Target, a Crinkler effector protein N-terminal domain-containing protein from Gonapodya prolifera: MAASTITLACLLLGENVPFEASIDPSSSVNTLKKVIKAELTPKLSEIAANDLKLWKVDVPYAARASITEDTLKEEGVMEPLKKISFYFPDQGSEEHIRVVVRRPQEEAS

Starting binder, a nanobody numbered sequentially along its chain: QVQLQESGGGLVQPGGSLRLSCAASGTDVSKNTMGWYRQAPGKERELVASILPFLGPFYAESVEGRFTISRDNVKNTLYLQMNSLKPEDTAMYYCRDEKYESWGQGTQVTVSS

Predicted structure:
């Protein structure tokens, strides 16, 4: 077990099943985007990692349906150059969604 | 190419137990998020349980405390232990590899008195 990693439950916006991302907490949010893209390949194979937008959240798994575009606030957006440890100083709850991921904006219909 | 084959379904009385298996090839069940889904006649397919490489497992509220998802990494096989079964658990059960979005063919579970 690597003592220098944090494992975060993540949810792709619009999806119902979480995934996880493990990362060195001294890494940047940009590096986290690369980890997330790799975890979701091939689903996201045509999307550049830096085009993903990430939000810090703290939502119990059972409440994940409440996570929608309208509930994600600009203040929660994770800034690309910040360290993961800035947002997540420790492992925190393993039963909560901690990061929401949005694909680049698609054509609205 | 990912192939998933479910087995272990059957007819059982209320209060009974079943263990479902999902044999996988072309994917590694220890490295991907895996899930069990179910679909009752006339209803949408719904997520029952998920297991992540380190986190989880996670369960639908309707099955929490009664169902247990697990895996055997040596056999590359996903399991769903279903205890205290109720008639409303009657459905076709499917395993899914969430990374590759691949489905198995399903195994029928029928809970009837």
């Amino acid at each position: 077990m690597a003592a220098s990693t944090i494992t975060l439950a993540c949810l792709l916006l619009g999806e119902n099943v979480p995934f996880e991302a493990s990362i060195d907490p001294s890494s940047s949010v940009n590096t986290l985007k690369k980890v997330i893209k790799a975890e979701l390949t091939p689903k996201l194979s045509e999307i550049a990692a830096n085009d993903l937008k990430l939000w810090k959240v703290d939502v119990p798994y059972a409440a994940r349906a409440s996570i929608t575009e309208d509930t994600l606030k600009e203040e929660g957006v994770m800034e690309p150059l910040k360290k993961i440890s800035f947002y997540f100083p420790d492992q925190g709850s393993e039963e909560h969604i901690r990061v929401v991921v949005r694909r680049p904006q698609e054509e609205a219909s | 190419q990912v192939q998933l084959q479910e087995s272990g379904g059957g007819l059982v009385q209320p209060g009974g137990s079943l263990r479902l298996s999902c044999a996988a090839s072309g994917t590694d069940v220890s490295k991907n998020t895996m899930g069990w889904y179910r679909q009752a006649p006339g209803k949408e397919r719904e997520l029952v349980a998920s297991i992540l490489p380190f986190l989880g497992p996670f369960y639908a509220e309707s099955v929490e405390g009664r169902f247990t998802i697990s895996r055997d990494n040596v056999k590359n096989t996903l399991y769903l232990q279903m205890n205290s079964l109720k008639p409303e658990d009657t459905a076709m059960y499917y395993c899914r590899d969430e990374k590759y979005e691949s489905w198995g063919q399903g195994t029928q579970v029928t809970v009837s008195s």

The site spans target strand residues Thr7 to Ala9, Phe19 and Glu20, loop residues including Val17, Pro18, Tyr61 and Glu94, and a largely helical stretch from Ala38 to Lys43. Below, target residues are marked as such, and all others belong to the binder. Every structure and binding effect here is computed, not measured. The baseline is the best design so far, initially the starting nanobody.

## Variant 1

Problem: What follows from Phe54→Gly/Lys99→Asp, in CDR2 and CDR3?

Solution: Predicted affinity decreases sharply. Phe54 lies against target Thr7 and Glu20, and Lys99 against target Thr41. The variant has no reliable pose, and either the lost ring or the reversed charge could be responsible.

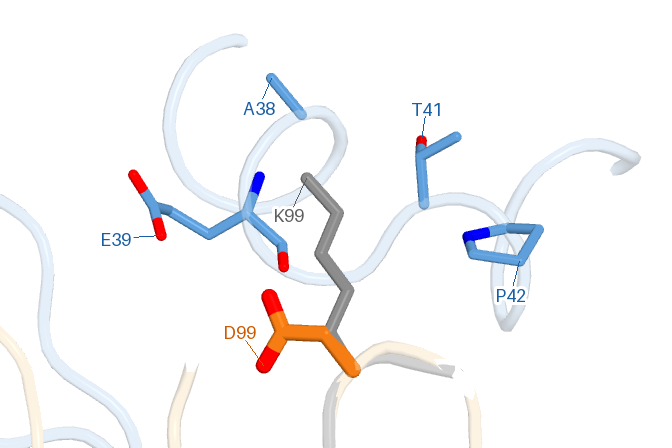
Lys99→Asp overlaid on the baseline pose near target Glu39 and Thr41, with the old side chain gray, the new one orange and target residues blue. Here and below, any dashes link polar atoms that lie close in one sampled model; a bond that most other predictions lack is treated as absent in the text.

## Variant 2

Problem: How does Leu52→Gly in CDR2 fare?

Solution: It is predicted to be highly deleterious. Leu52 covers target Pro18, Phe19 and Glu20. Glycine yields no dependable complex, probably because it removes that hydrophobic cover and loosens the loop.

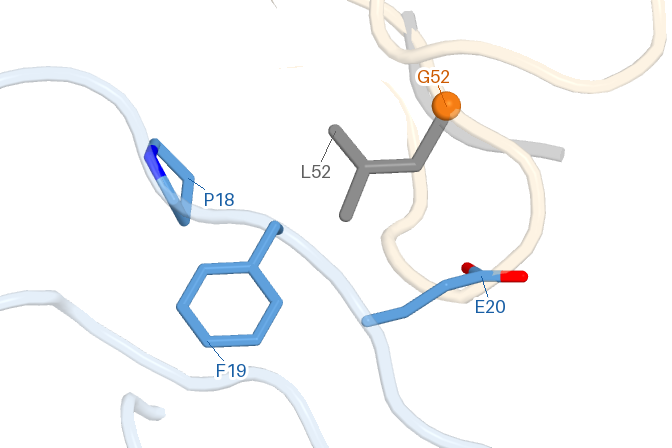
Leu52→Gly overlaid on the baseline pose beside target Pro18, Phe19 and Glu20.

## Variant 3

Problem: What does Phe54→His/Glu101→Gly do in CDR2 and CDR3?

Solution: The variant is expected to be a stronger binder and becomes the baseline. His54 gives up contact with target Thr7 but keeps the backbone hydrogen bond to target Glu20, and its polar ring adds another. Gly101 forfeits a salt bridge to target Lys43, which therefore seems dispensable. Neither edit is tested alone.

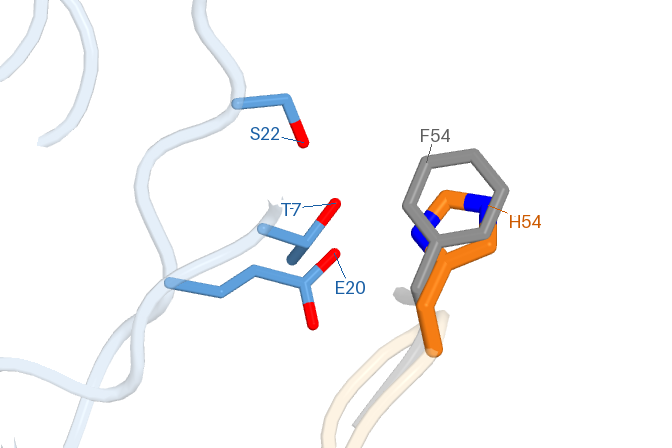
Phe54→His near target Thr7, Glu20 and Ser22.

## Variant 4

Problem: What is the effect of Pro53→Leu/Tyr59→Leu, both in CDR2?

Solution: The pair is predicted to be neutral, and the baseline stays. Leu53 trades proline's packing on target Glu20 for a backbone hydrogen bond, while position 59 remains peripheral. Gly56, Phe58 and Glu61 gain contacts with target Glu94, Ala9 and Ala62, respectively, without evident net benefit.

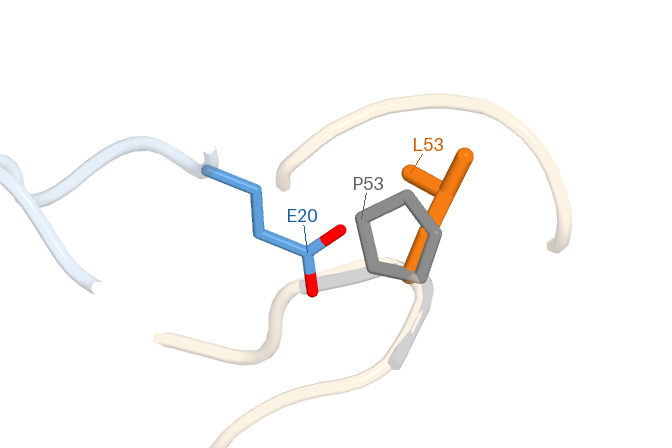
Pro53→Leu beside target Glu20.

## Variant 5

Problem: How does CDR2 respond to Ser50→Asn/Leu52→Gly/Phe58→Ser?

Solution: The predicted effect is strongly negative. All three original residues touch target Pro18, and Phe58 also reaches target Tyr61 and Glu95. No convincing pose remains. Gly52, already damaging alone, could be explanation enough.

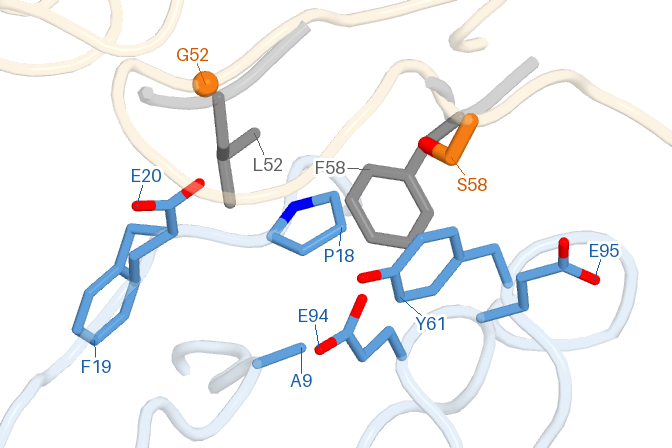
Phe58→Ser and Leu52→Gly around target Pro18, Glu20 and Tyr61.

## Variant 6

Problem: What comes of Pro53→Asn/Leu55→Arg/Lys99→Ser, across CDR2 and CDR3?

Solution: A much weaker binder is expected. Pro53 rests on target Glu20, Leu55 nestles against target Thr7, Leu8, Ala9 and Glu94, and Lys99 is marginal. The pose becomes uncertain, perhaps because charged arginine suits leucine's partly nonpolar niche poorly.

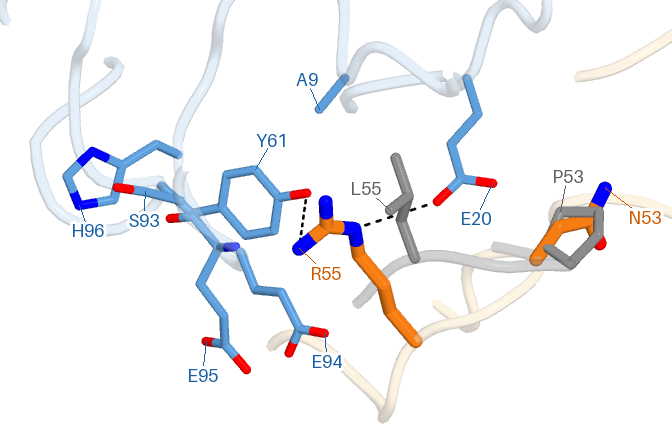
Leu55→Arg and Pro53→Asn near target Ala9, Glu20 and Glu94.

## Variant 7

Problem: Where does Leu52→Tyr/Leu55→Phe/Phe58→Tyr in CDR2 lead?

Solution: Predicted affinity decreases steeply. Tyr52 hydrogen-bonds to the backbone of target Pro18 but leaves target Phe19, while Phe55 keeps leucine's contacts. Tyr58 loses its hold on the target, Ser50 leaves target Pro18, and Arg96 approaches the like-charged target Lys43. The larger side chains may not fit together.

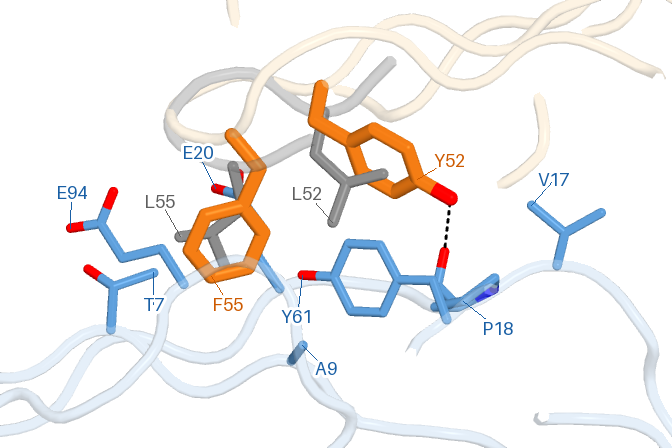
Leu55→Phe and Leu52→Tyr near target Ala9, Pro18 and Glu20.

## Variant 8

Problem: What happens with Ser50→Phe/Leu52→Tyr/Leu55→Met in CDR2?

Solution: The set is predicted to be beneficial and is carried forward. Phe50 extends serine's contact with target Pro18 to target Val17 and Tyr61, plausibly burying more nonpolar surface. Tyr52 retains leucine's partners, and flexible Met55 keeps most of its niche. Phe58 releases target Pro18 and Glu95, while Glu98 gains a backbone hydrogen bond to target Lys43. No edit can be credited individually.

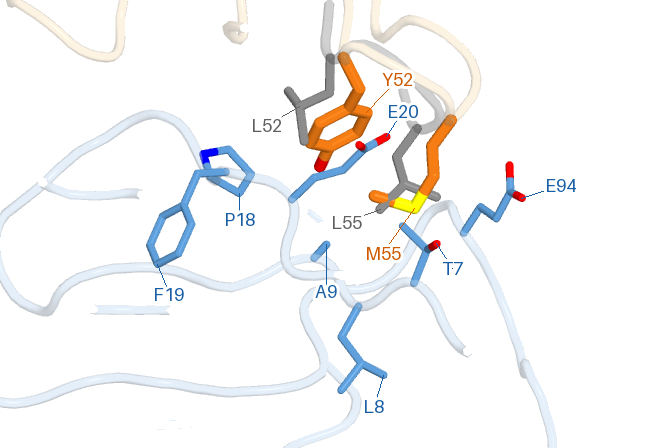
Leu55→Met and Leu52→Tyr near target Thr7, Pro18 and Glu20.

## Variant 9

Problem: What is the outcome of His54→Ser/Phe58→Trp in CDR2?

Solution: It is predicted to be severely damaging, leaving no trustworthy pose. Serine may be too short to replace histidine's hydrogen bond to target Glu20, or tryptophan too bulky where Phe58 meets target Tyr61.

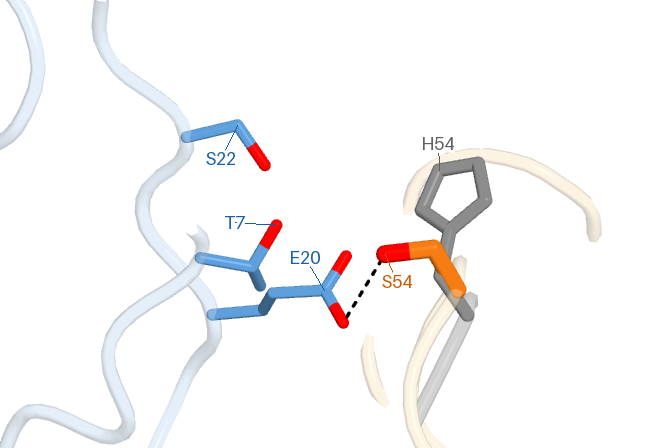
His54→Ser near target Thr7, Glu20 and Ser22.

## Variant 10

Problem: How does Pro53→Leu in CDR2 behave alone?

Solution: Predicted affinity decreases greatly. Pro53 sits against target Glu20, and with leucine the complex cannot be placed reliably. Since the same edit was tolerated alongside Tyr59→Leu on an earlier baseline, the need for proline's rigidity may depend on its neighbours.

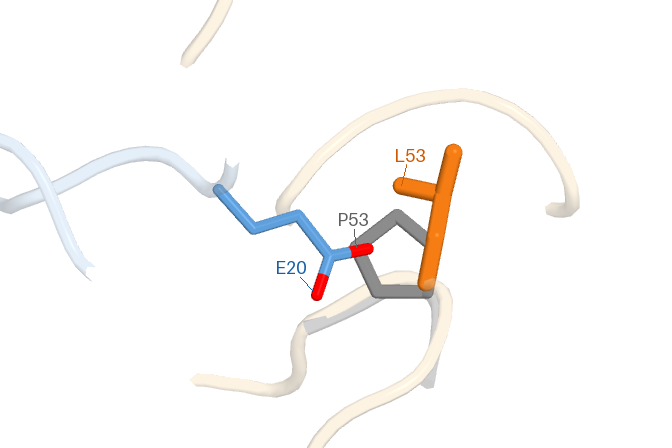
Pro53→Leu next to target Glu20.

## Variant 11

Problem: What results from Tyr52→Val/Pro53→Asn/Phe58→Glu in CDR2?

Solution: This variant is expected to be a far weaker binder, and its pose is unresolved. Valine offers less surface to target Pro18 through Glu20, asparagine removes proline's constraint, and glutamate replaces the ring against target Tyr61 with a charge. Any of these could contribute.

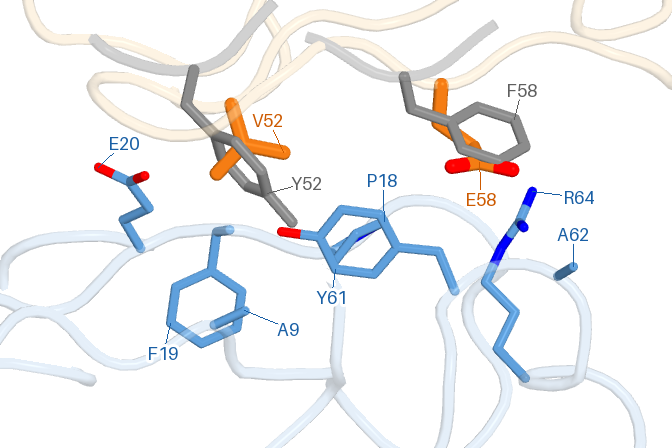
Tyr52→Val and Phe58→Glu around target Pro18, Glu20 and Tyr61.

## Variant 12

Problem: How does Thr33→Val/Lys99→Asn/Tyr100→Val, in CDR1 and CDR3, compare?

Solution: The predicted effect is heavily negative, with no credible pose. Thr33 and Lys99 only graze the target, whereas Tyr100 leans on target Pro42. Losing that ring may matter, but these sparse contacts hardly explain so large a drop.

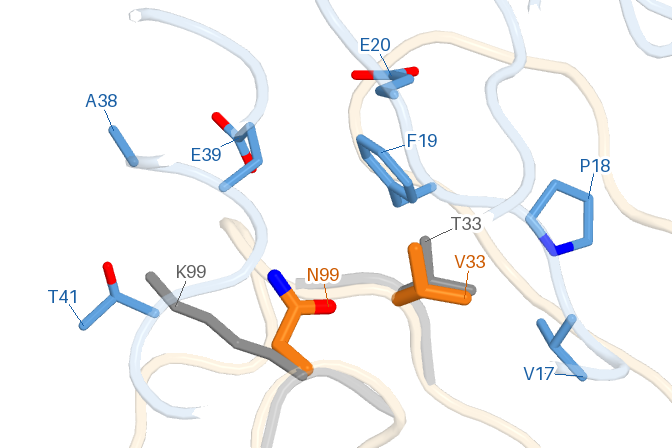
Thr33→Val and Lys99→Asn overlaid on the baseline pose near target Val17, Pro18 and Glu39.

## Variant 13

Problem: What do the CDR2 and CDR3 edits Phe58→Tyr/Tyr100→Leu bring?

Solution: Predicted affinity decreases. Tyr58 still meets target Tyr61, but Leu100 merely brushes target Pro42. Aromatic rings stack well on proline, so position 100 is the likelier cause, though the added hydroxyl at 58 cannot be excluded.

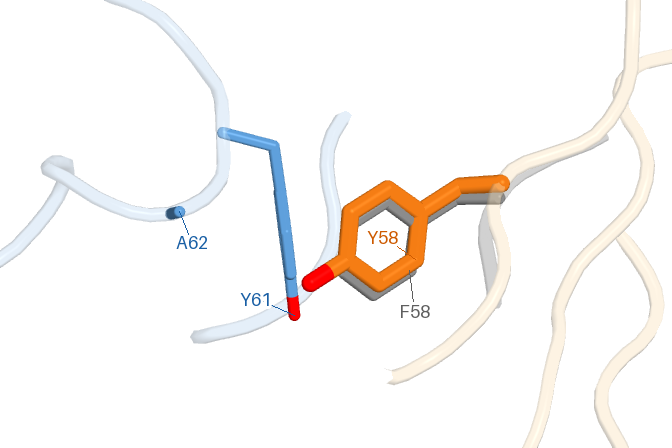
Phe58→Tyr beside target Tyr61 and Ala62.

## Variant 14

Problem: What follows Met55→His/Gly56→Asn/Lys99→Tyr in CDR2 and CDR3?

Solution: The combination is predicted to be very deleterious, and no clear pose emerges. Met55 contacts target Thr7, Ala9, Glu20 and Glu94, Gly56 hydrogen-bonds through its backbone to target Glu94, and Lys99 is peripheral. Histidine may fit the niche badly, or asparagine may distort the turn.

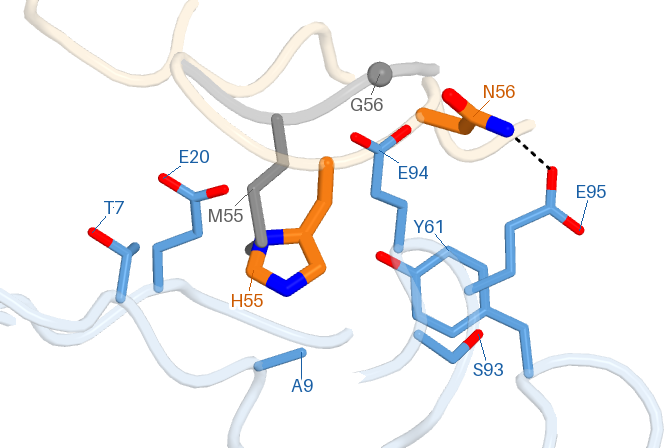
Met55→His and Gly56→Asn near target Ala9, Glu20 and Glu94.

## Variant 15

Problem: What does Glu98→Val do in CDR3?

Solution: A much weaker binder is expected. Valine still touches target Val17, and Lys99 gains contact with target Glu39, but the backbone hydrogen bond to target Lys43 disappears. A later baseline also lacks that bond, so the lost charge or an altered loop shape may matter more.

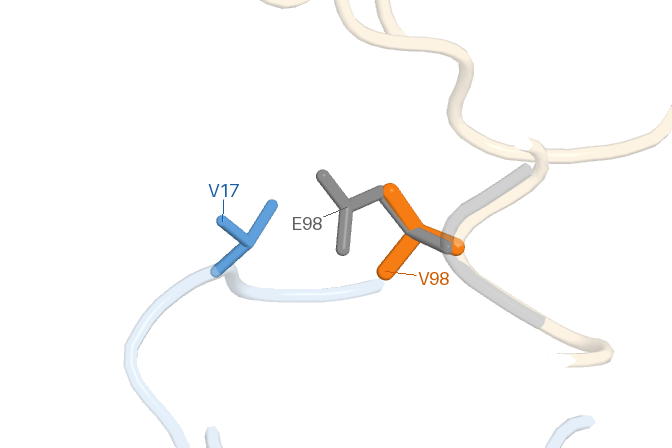
Glu98→Val beside target Val17.

## Variant 16

Problem: How does Pro53→Tyr in CDR2 turn out?

Solution: It is predicted to be highly damaging. Replacing the compact ring against target Glu20 leaves the pose in doubt. As with leucine on this baseline, the loop probably misses proline's shape or cannot accommodate the bulk.

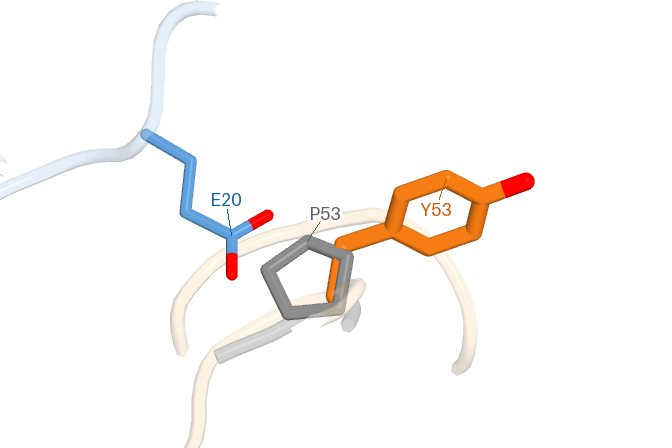
Pro53→Tyr beside target Glu20.

## Variant 17

Problem: What is the effect of Tyr52→Leu, a reversion in CDR2?

Solution: Predicted affinity increases, making this the baseline. Leu52 touches target Pro18 and Glu20 but no longer target Phe19. Thr33 settles against target Val17, Met55 reaches target Leu8, and Phe58 reaches target Ala62. Although Leu47 leaves target Tyr61 and Glu98 loses its bond to target Lys43, the smaller side chain seems to let its neighbours fit better.

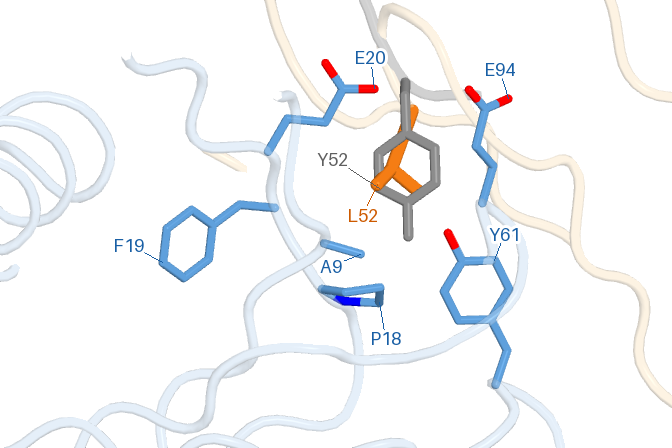
Tyr52→Leu near target Pro18, Phe19 and Glu20.

## Variant 18

Problem: What comes of Thr33→Phe/Leu52→Met, in CDR1 and CDR2?

Solution: The predicted effect is strongly negative, without a dependable pose. Thr33 now hydrogen-bonds to the backbone of target Pro18. Phenylalanine lacks the hydroxyl and may crowd the spot, while methionine may match target Pro18 and Glu20 less well than leucine.

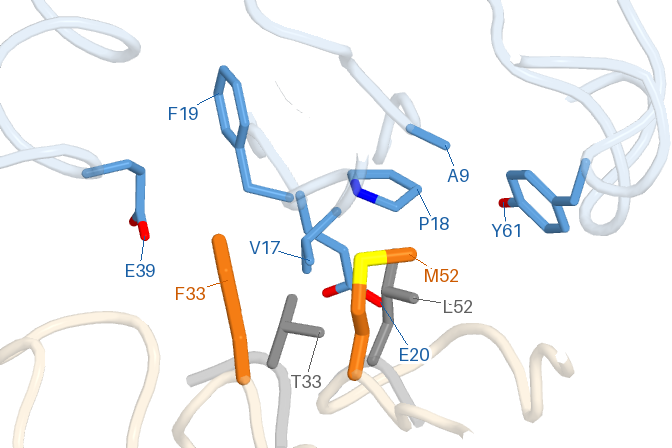
Leu52→Met and Thr33→Phe around target Val17, Pro18 and Glu20.

## Variant 19

Problem: How does Leu52→Glu/Glu98→Leu fare in CDR2 and CDR3?

Solution: Predicted affinity decreases drastically, and the pose is unreliable. Glu52 would put a negative charge beside target Glu20, and Leu98 removes the glutamate next to target Val17, as the damaging valine edit did. Either could suffice.

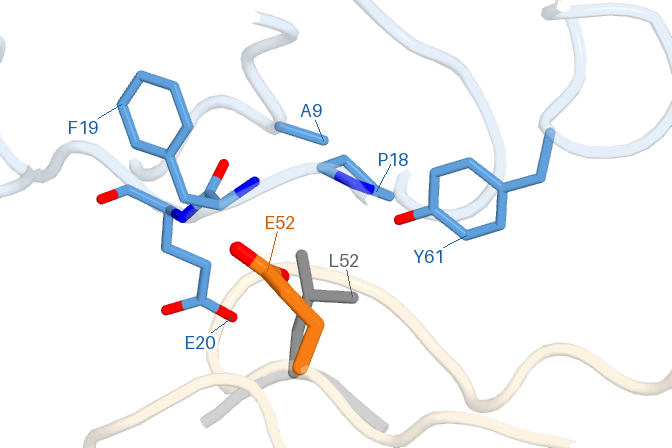
Leu52→Glu overlaid on the baseline pose near target Pro18 and Glu20.

## What the target wants

The best design is variant 17, which carries Ser50→Phe/Phe54→His/Leu55→Met/Glu101→Gly relative to the start. It has a confidently modelled interface and is expected to be a much stronger binder.

Final sequence: QVQLQESGGGLVQPGGSLRLSCAASGTDVSKNTMGWYRQAPGKERELVAFILPHMGPFYAESVEGRFTISRDNVKNTLYLQMNSLKPEDTAMYYCRDEKYGSWGQGTQVTVSS

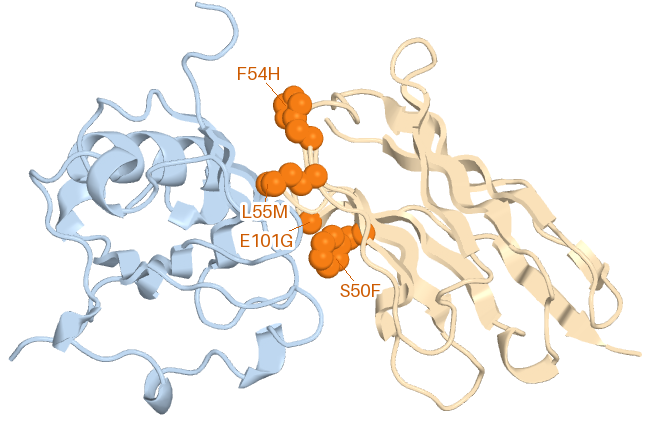
The final complex, with the target pale blue, the binder pale orange and side chains that differ from the start as orange spheres.

The predictions favor an interface carried by CDR2. They support an aromatic at 50 against target Val17, Pro18 and Tyr61, leucine at 52, and Phe58 against target Tyr61, Ala62 and Arg64. Around target Glu20 they favor rigid Pro53, a hydrogen-bonding ring at 54, and a flexible hydrophobic side chain at 55 that reaches target Thr7 to Ala9. The preferences at 50, 54 and 55 rest on combined edits.

Outside CDR2, the models favor keeping Thr33's hydroxyl near target Pro18, Glu98 beside target Val17, and an aromatic at 100 on target Pro42, while the salt bridge from position 101 appears optional. The clearest edits to avoid are glycine at 52, leucine or tyrosine at 53 in the mature loop, and valine at 98. Charged side chains at 52, 55 or 58 also look unfavorable, though they are tested only alongside other edits.